Biochemist: The target is a DinB superfamily protein from Nakamurella panacisegetis, and the binder is a nanobody.

Target sequence: MPDPDDKDWTWVLDRPCPECGFTTSAVDRHRIADRLLAATPRWRTALSAADAATRPAPTIWSIVEYGCHTRDVHTTFGRRGRLIQEQQDPVFANWNQDETALEKRYWEADPADVAREIEREAVSAAGVFSGLSDAQWARVGRRSNGSVFTMETLGLYYLHDIEHHLHDVER

Starting nanobody: QVQLVETGGGLVQPGGSLRLSCTASGFTFSIDMATWYRQAPGKQRELVAVIFGIDGSTNYTDSVRGRFTISRDNTKNMVYLQMNSLKPEDTAVYYCNVGGRGSWGQGTQVTVSS

Co-folded model of the target and the binder:
Amino acid sequence: MPDPDDKDWTWVLDRPCPECGFTTSAVDRHRIADRLLAATPRWRTALSAADAATRPAPTIWSIVEYGCHTRDVHTTFGRRGRLIQEQQDPVFANWNQDETALEKRYWEADPADVAREIEREAVSAAGVFSGLSDAQWARVGRRSNGSVFTMETLGLYYLHDIEHHLHDVER
Amino acid sequence: QVQLVETGGGLVQPGGSLRLSCTASGFTFSIDMATWYRQAPGKQRELVAVIFGIDGSTNYTDSVRGRFTISRDNTKNMVYLQMNSLKPEDTAVYYCNVGGRGSWGQGTQVTVSS
Repeated sequence: MPDPDDKDWTWVLDRPCPECGFTTSAVDRHRIADRLLAATPRWRTALSAADAATRPAPTIWSIVEYGCHTRDVHTTFGRRGRLIQEQQDPVFANWNQDETALEKRYWEADPADVAREIEREAVSAAGVFSGLSDAQWARVGRRSNGSVFTMETLGLYYLHDIEHHLHDVER
Repeated sequence: QVQLVETGGGLVQPGGSLRLSCTASGFTFSIDMATWYRQAPGKQRELVAVIFGIDGSTNYTDSVRGRFTISRDNTKNMVYLQMNSLKPEDTAVYYCNVGGRGSWGQGTQVTVSS
């Protein structure tokens, strides 16, 4: 599998990502929504490449497969963010990214459709993280596997995922 | 000091039009992304429209697509939201944000009612 599901998200919150340089302490939480949106024209450009649908190696996803993942991250984390704001300490299901990729057949997606879907999902999710008060950032939710997030740590983890794969596809 | 000021709201009947303006002082934002958000009473804030600084492309939330147009005038440091075919569902306080400099304060009230 090109993107294994066993990566520990906790270390991203505590130290710089060694692959893309993402550093949570450098992120202004009031800029999270803007940065999520700003990734969308970069994805449009990446998905316009002639080889967007071609895997560079059998175990490495194509640009379009990472694009589908990015779309589904926006959907999933937009929903989780809304739950945290709407409910007290909600529990949300664990997400198996590899099963989703197989079920949705990411490798068959059309790059132009994926670029439009990323933009639509990012637009839908951005308002959830915009203009939040200190109290709203502190609200908590938990994954069914036991992980606990504040709205802020959810946003940071979400933003890292979005920006990390741009680093992979823009090289 | 940088300030963003939203103007142009008001009371309008369904089907009417309004043009919102966002004026920056103390800063030039010609390369920054600009956004309009809205918040109705008791609801979460939602993005309405975005215009990207790098390529000028735009996007909208589904409920306003085809009715609202975001634009900018870099020579005047202005961002606009043209709102046509207004519906009661568009009633909200509207906020602009440019380069993360939104105040999230008073905004500009748009009320669509008969």

Where does the nanobody sit?

Structural biologist: On a mostly helical surface, where the target's nonpolar L37, P41 and V123 lie among charged residues such as D34, R44 and E119. All structures and binding effects here come from computation, not measurement. Numbering runs sequentially along each chain, with no antibody scheme.

Biochemist: What does G to D at position 102, in CDR3, do?

Structural biologist: Predicted binding is stronger, and this mutant becomes the baseline. The glycine has no stable partner, whereas the aspartate rests against the target's R31 and forms a salt bridge. That pairing may help, but the pose also moves: binder D32 and M33 reach target P41, while binder Y37 lets go of target G127 and S130.

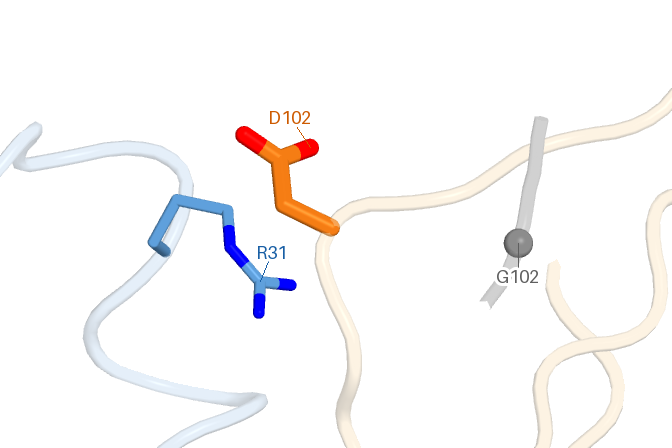
G to D at position 102 beside target R31, with the old binder overlaid on the new pose, the old side chain gray, the new one orange and the target blue. Dashes in these pictures mark polar contacts in a single prediction; the description keeps to bonds found in a majority of the models.

Biochemist: And M to Y at position 33, in CDR1?

Structural biologist: It ranks about the same, so methionine stays. Both side chains cover the target's L37, A38 and P41. Elsewhere, binder D102 loses its contact with target R31, and binder R45 loses a backbone hydrogen bond to target G131.

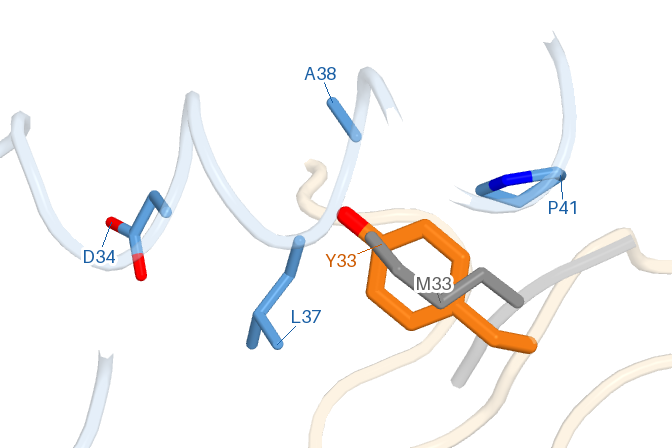
M to Y at position 33, with target D34, L37, A38 and P41.

Biochemist: What about T to Y at position 35 together with N to W at position 59?

Structural biologist: That is a large predicted loss. In CDR1, Y35 presses on target L37, which threonine only grazes. In CDR2, W59 keeps the contact with target V123 and adds G127. However, binder D32 and M33 both leave target P41. The bulkier rings may disturb the fit, though neither mutation can be blamed alone.

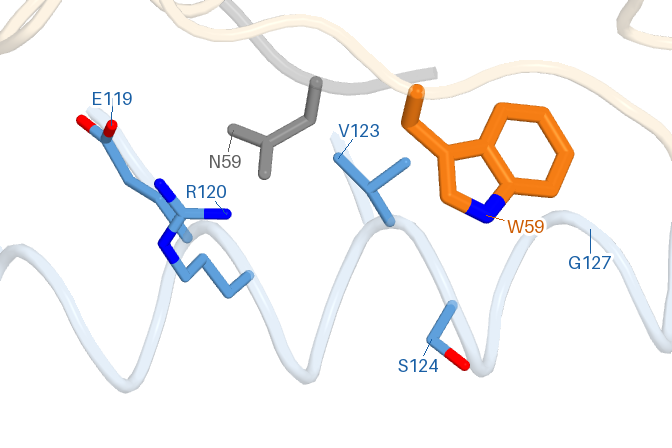
N to W at position 59, with target E119, R120, V123, S124 and G127.

Biochemist: How does V to Q at position 50, in CDR2, fare?

Structural biologist: Predicted affinity falls sharply. The valine nestles against the target's L37 and V123, both hydrophobic. A longer, polar side chain plausibly suits them poorly, but the mutant cannot be placed reliably, so its contacts are unknown.

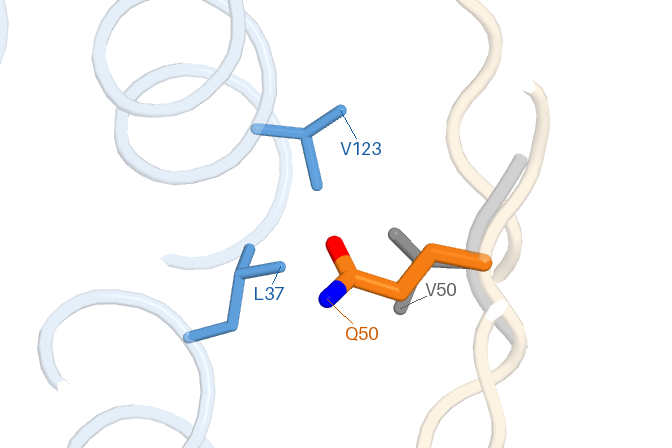
V to Q at position 50, overlaid on the earlier design's pose, with target L37 and V123.

Biochemist: And V to Y at position 50?

Structural biologist: It ranks far worse than the baseline, again without a trustworthy pose. The ring may be too large for the space valine fills beside target L37 and V123.

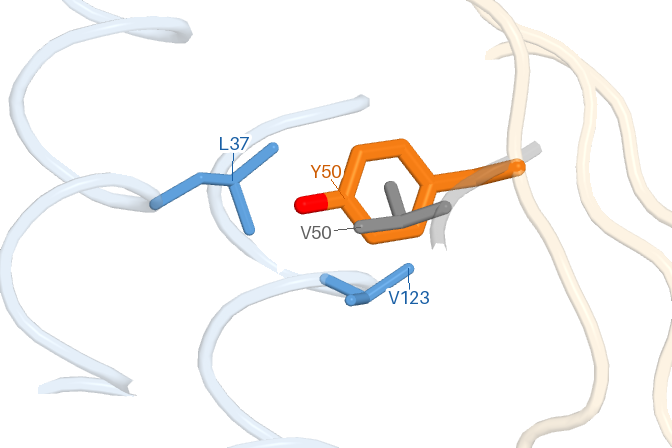
V to Y at position 50, with target L37 and V123.

Biochemist: What about V to M at position 50?

Structural biologist: Predicted binding is much weaker, and the placement is again uncertain. Methionine is hydrophobic, so polarity alone cannot explain these losses. All three replacements are longer than valine, which suggests that this spot needs a compact side chain. V50 stays.

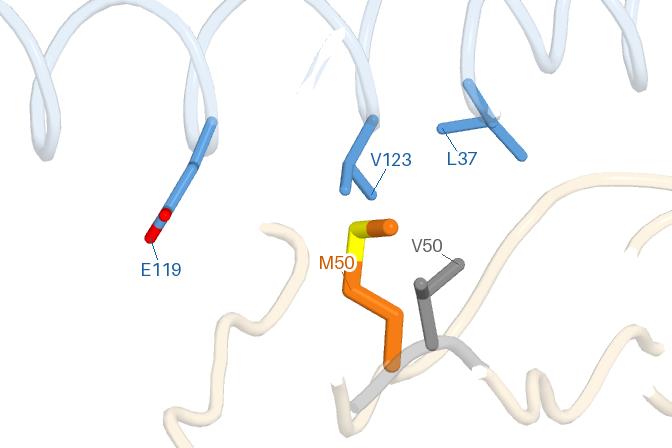
V to M at position 50, with target L37, E119 and V123.

Biochemist: What happens with R to Y at position 101, in CDR3?

Structural biologist: Predicted affinity is essentially unchanged, and so the baseline stands. Arginine and tyrosine each only brush the target's R31, leaving little contact to gain or lose.

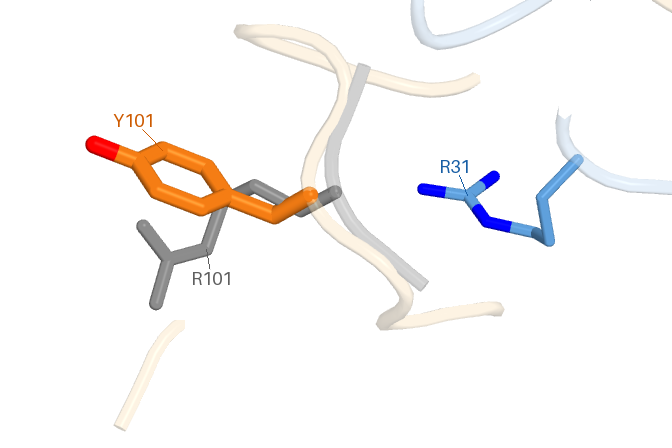
R to Y at position 101, with target R31.

Biochemist: And R to Q at position 101?

Structural biologist: It ranks about level with the baseline, which keeps its arginine. Glutamine also just skims target R31. Charged, aromatic and neutral polar side chains fare alike, so this position probably contributes little.

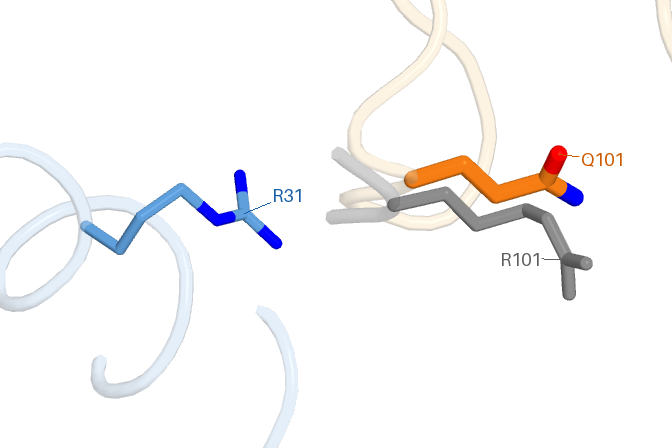
R to Q at position 101, with target R31.

Biochemist: What about S to P at position 30 with T to A at position 58?

Structural biologist: The pair is expected to enhance affinity, and both mutations enter the baseline. The contacts don't explain it: neither position, in CDR1 and CDR2 respectively, steadily touches the target before or after, and the salt bridge from binder D102 to target R31 is lost. Proline might restrain its loop, but the two effects cannot be separated.

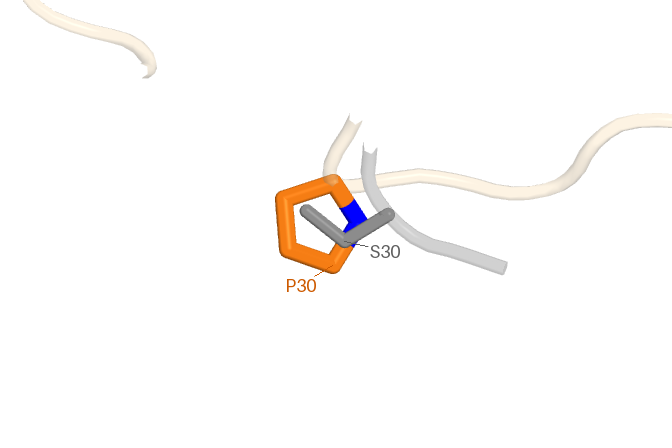
S to P at position 30, with the old binder overlaid on the new pose and no target residue near enough to draw.

Biochemist: How about F to V at position 52, in CDR2?

Structural biologist: Predicted affinity falls steeply. The phenylalanine spans the target's T40, P41, E119 and V123, while valine reaches only E119. Binder S57 also loses its hydrogen bond to that glutamate. A small branched side chain seems unable to cover the surface that the ring does.

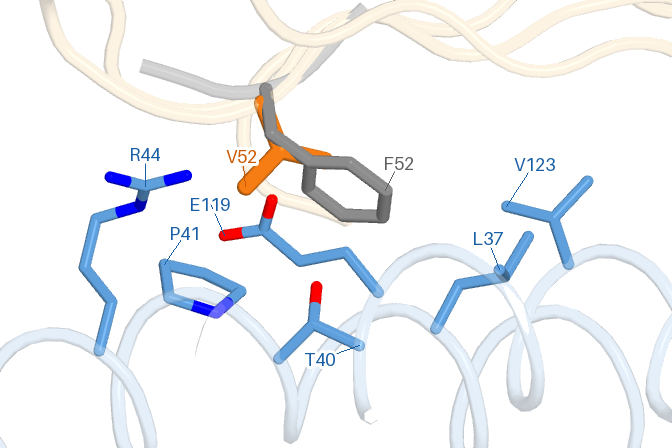
F to V at position 52, with target L37, T40, P41, R44, E119 and V123.

Biochemist: What does M to Y at position 33 do on the present baseline?

Structural biologist: Here it ranks better and is carried forward. Like methionine, tyrosine lies on target L37, A38 and P41. The additions are elsewhere: binder N59 meets target E119, and binder D62 forms a salt bridge with target R82. This mutation is neutral without P30 and A58, so its value appears to depend on the rest of the binder.

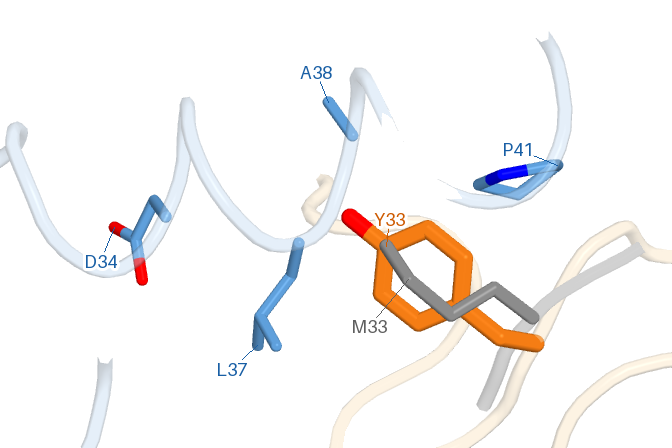
M to Y at position 33, with target D34, L37, A38 and P41.

Biochemist: And D to W at position 32 with N to T at position 59?

Structural biologist: Together they are expected to reduce affinity greatly. In CDR1, tryptophan touches target P41 as aspartate does. T59 retains target V123, but lacks asparagine's contact with E119 and its hydrogen bond to the R120 backbone. The salt bridge from binder D62 to target R82 also goes. Threonine may lack the amide's reach, although the tryptophan could contribute too.

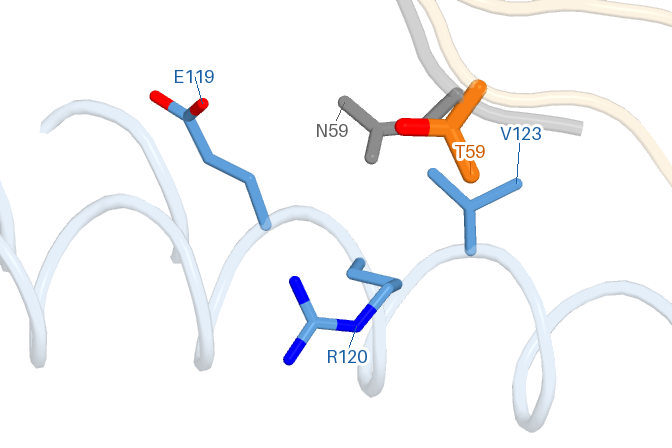
N to T at position 59, with target E119, R120 and V123.

Biochemist: What about Y to F at position 33?

Structural biologist: Predicted binding is weaker, so tyrosine stays. Both rings sit against target L37, A38 and P41. Only the hydroxyl differs, which suggests that it matters, but no hydrogen bond from it is apparent and the contacts leave the loss unexplained.

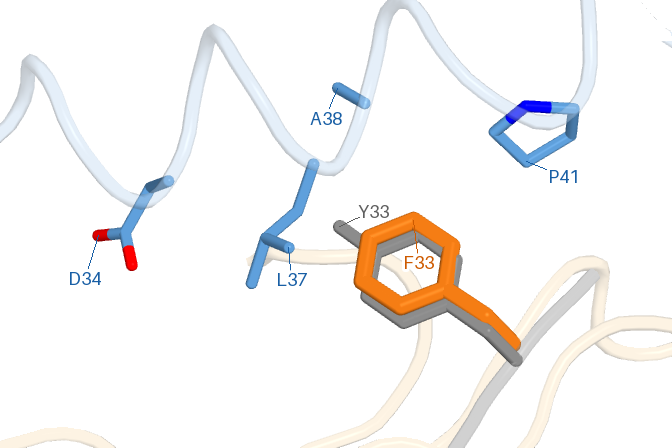
Y to F at position 33, with target D34, L37, A38 and P41.

Biochemist: How do Y to I at position 33 and F to S at position 52 fare together?

Structural biologist: The mutant ranks far worse. I33 sits on target T40 and E119 instead of L37, A38 and P41. S52 touches and hydrogen bonds to target E119 but gives up the ring's other partners. The nanobody shifts, bringing its I31 and D32 to target R44 and taking its L47 off target L37 and A126. The rings may hold the pose in place, though this mutant isolates neither.

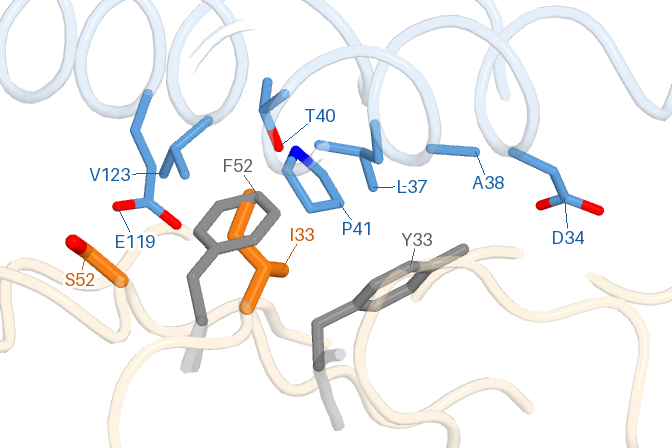
Y to I at position 33 and F to S at position 52, with target D34, L37, A38, T40, P41, E119 and V123.

Biochemist: And I to E at position 54, in CDR2?

Structural biologist: There is no clear predicted gain or loss, and isoleucine remains. Neither side chain makes lasting contact with the target, which may be why the added charge is tolerated.

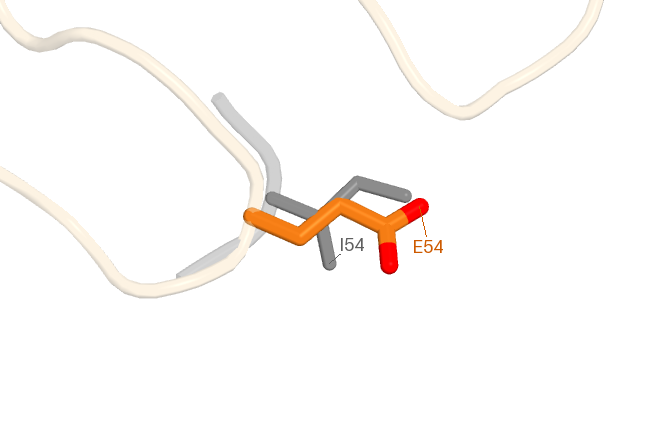
I to E at position 54, with no target residue near enough to draw.

Biochemist: What does F to W at position 52 do?

Structural biologist: Predicted affinity holds about steady, so the baseline keeps phenylalanine. Tryptophan preserves the contacts with target T40, P41, E119 and V123 and adds L37, while binder E46 reaches target S130. However, target E119 loses its contact with binder N59 and has the like-charged binder D55 nearby. These changes may cancel, and either ring seems to provide the coverage that valine lacks.

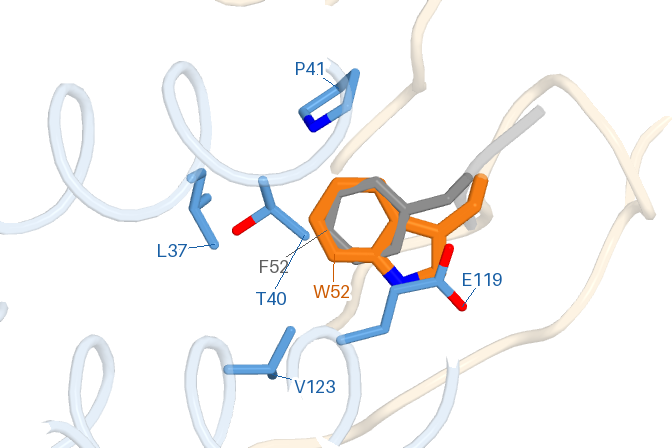
F to W at position 52, with target L37, T40, P41, E119 and V123.

Biochemist: And S to L at position 57, in CDR2?

Structural biologist: That brings a predicted loss. Serine hydrogen bonds to target E119, whereas leucine has no hydroxyl and leans on target R116 instead. Binder N59 also loses touch with target E119. The new packing apparently fails to make up for those interactions.

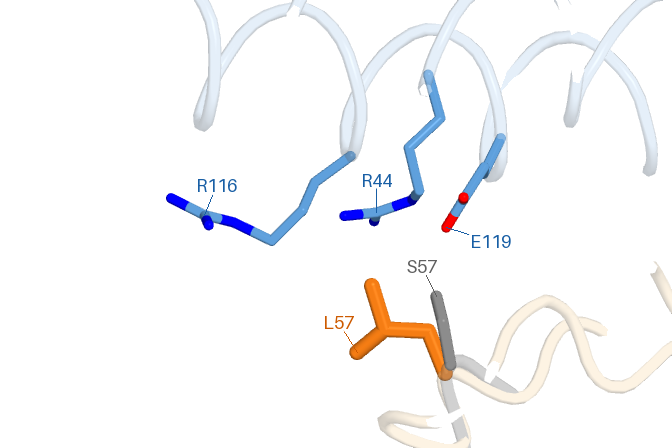
S to L at position 57, with target R44, R116 and E119.

Biochemist: Which design ranks best overall?

Structural biologist: The one carrying G to D at position 102, S to P at position 30, T to A at position 58 and M to Y at position 33. It ranks far better than the start, and its interface is predicted with confidence.

Final nanobody: QVQLVETGGGLVQPGGSLRLSCTASGFTFPIDYATWYRQAPGKQRELVAVIFGIDGSANYTDSVRGRFTISRDNTKNMVYLQMNSLKPEDTAVYYCNVGGRDSWGQGTQVTVSS

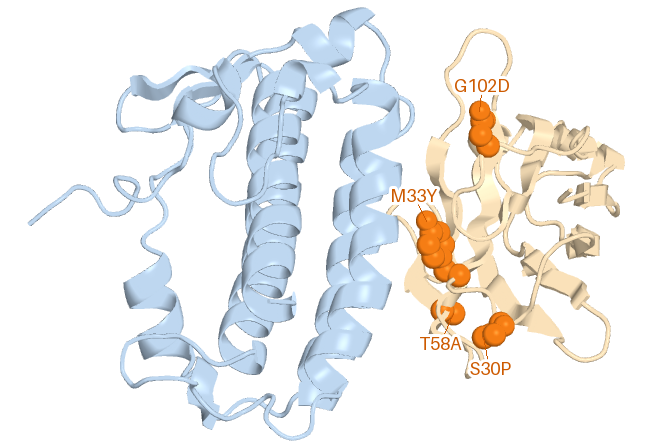
The final complex, with the target pale blue, the binder pale orange and the side chains that differ from the start as orange spheres.

Biochemist: What does this target want from a binder?

Structural biologist: The predictions favor close coverage of the target's L37, P41 and V123, using tyrosine at binder position 33, compact valine at 50, and phenylalanine or tryptophan at 52. Around that core they favor polar partners: binder S57 for target E119 and, less directly supported, binder N59 for the target's R120 backbone and binder D62 for target R82. The framework also supplies Y37, which hydrogen bonds to target D34, and L47, which lies against target L37 and A126.

Binder D102 and the pairing of P30 with A58 are favored too, although the final contacts don't show why, while positions 54 and 101 tolerate the replacements tried. The predictions argue against lengthening the side chain at 50, shrinking it at 52, removing the hydroxyl at 33, putting leucine at 57, or placing large rings at 35 and 59 together.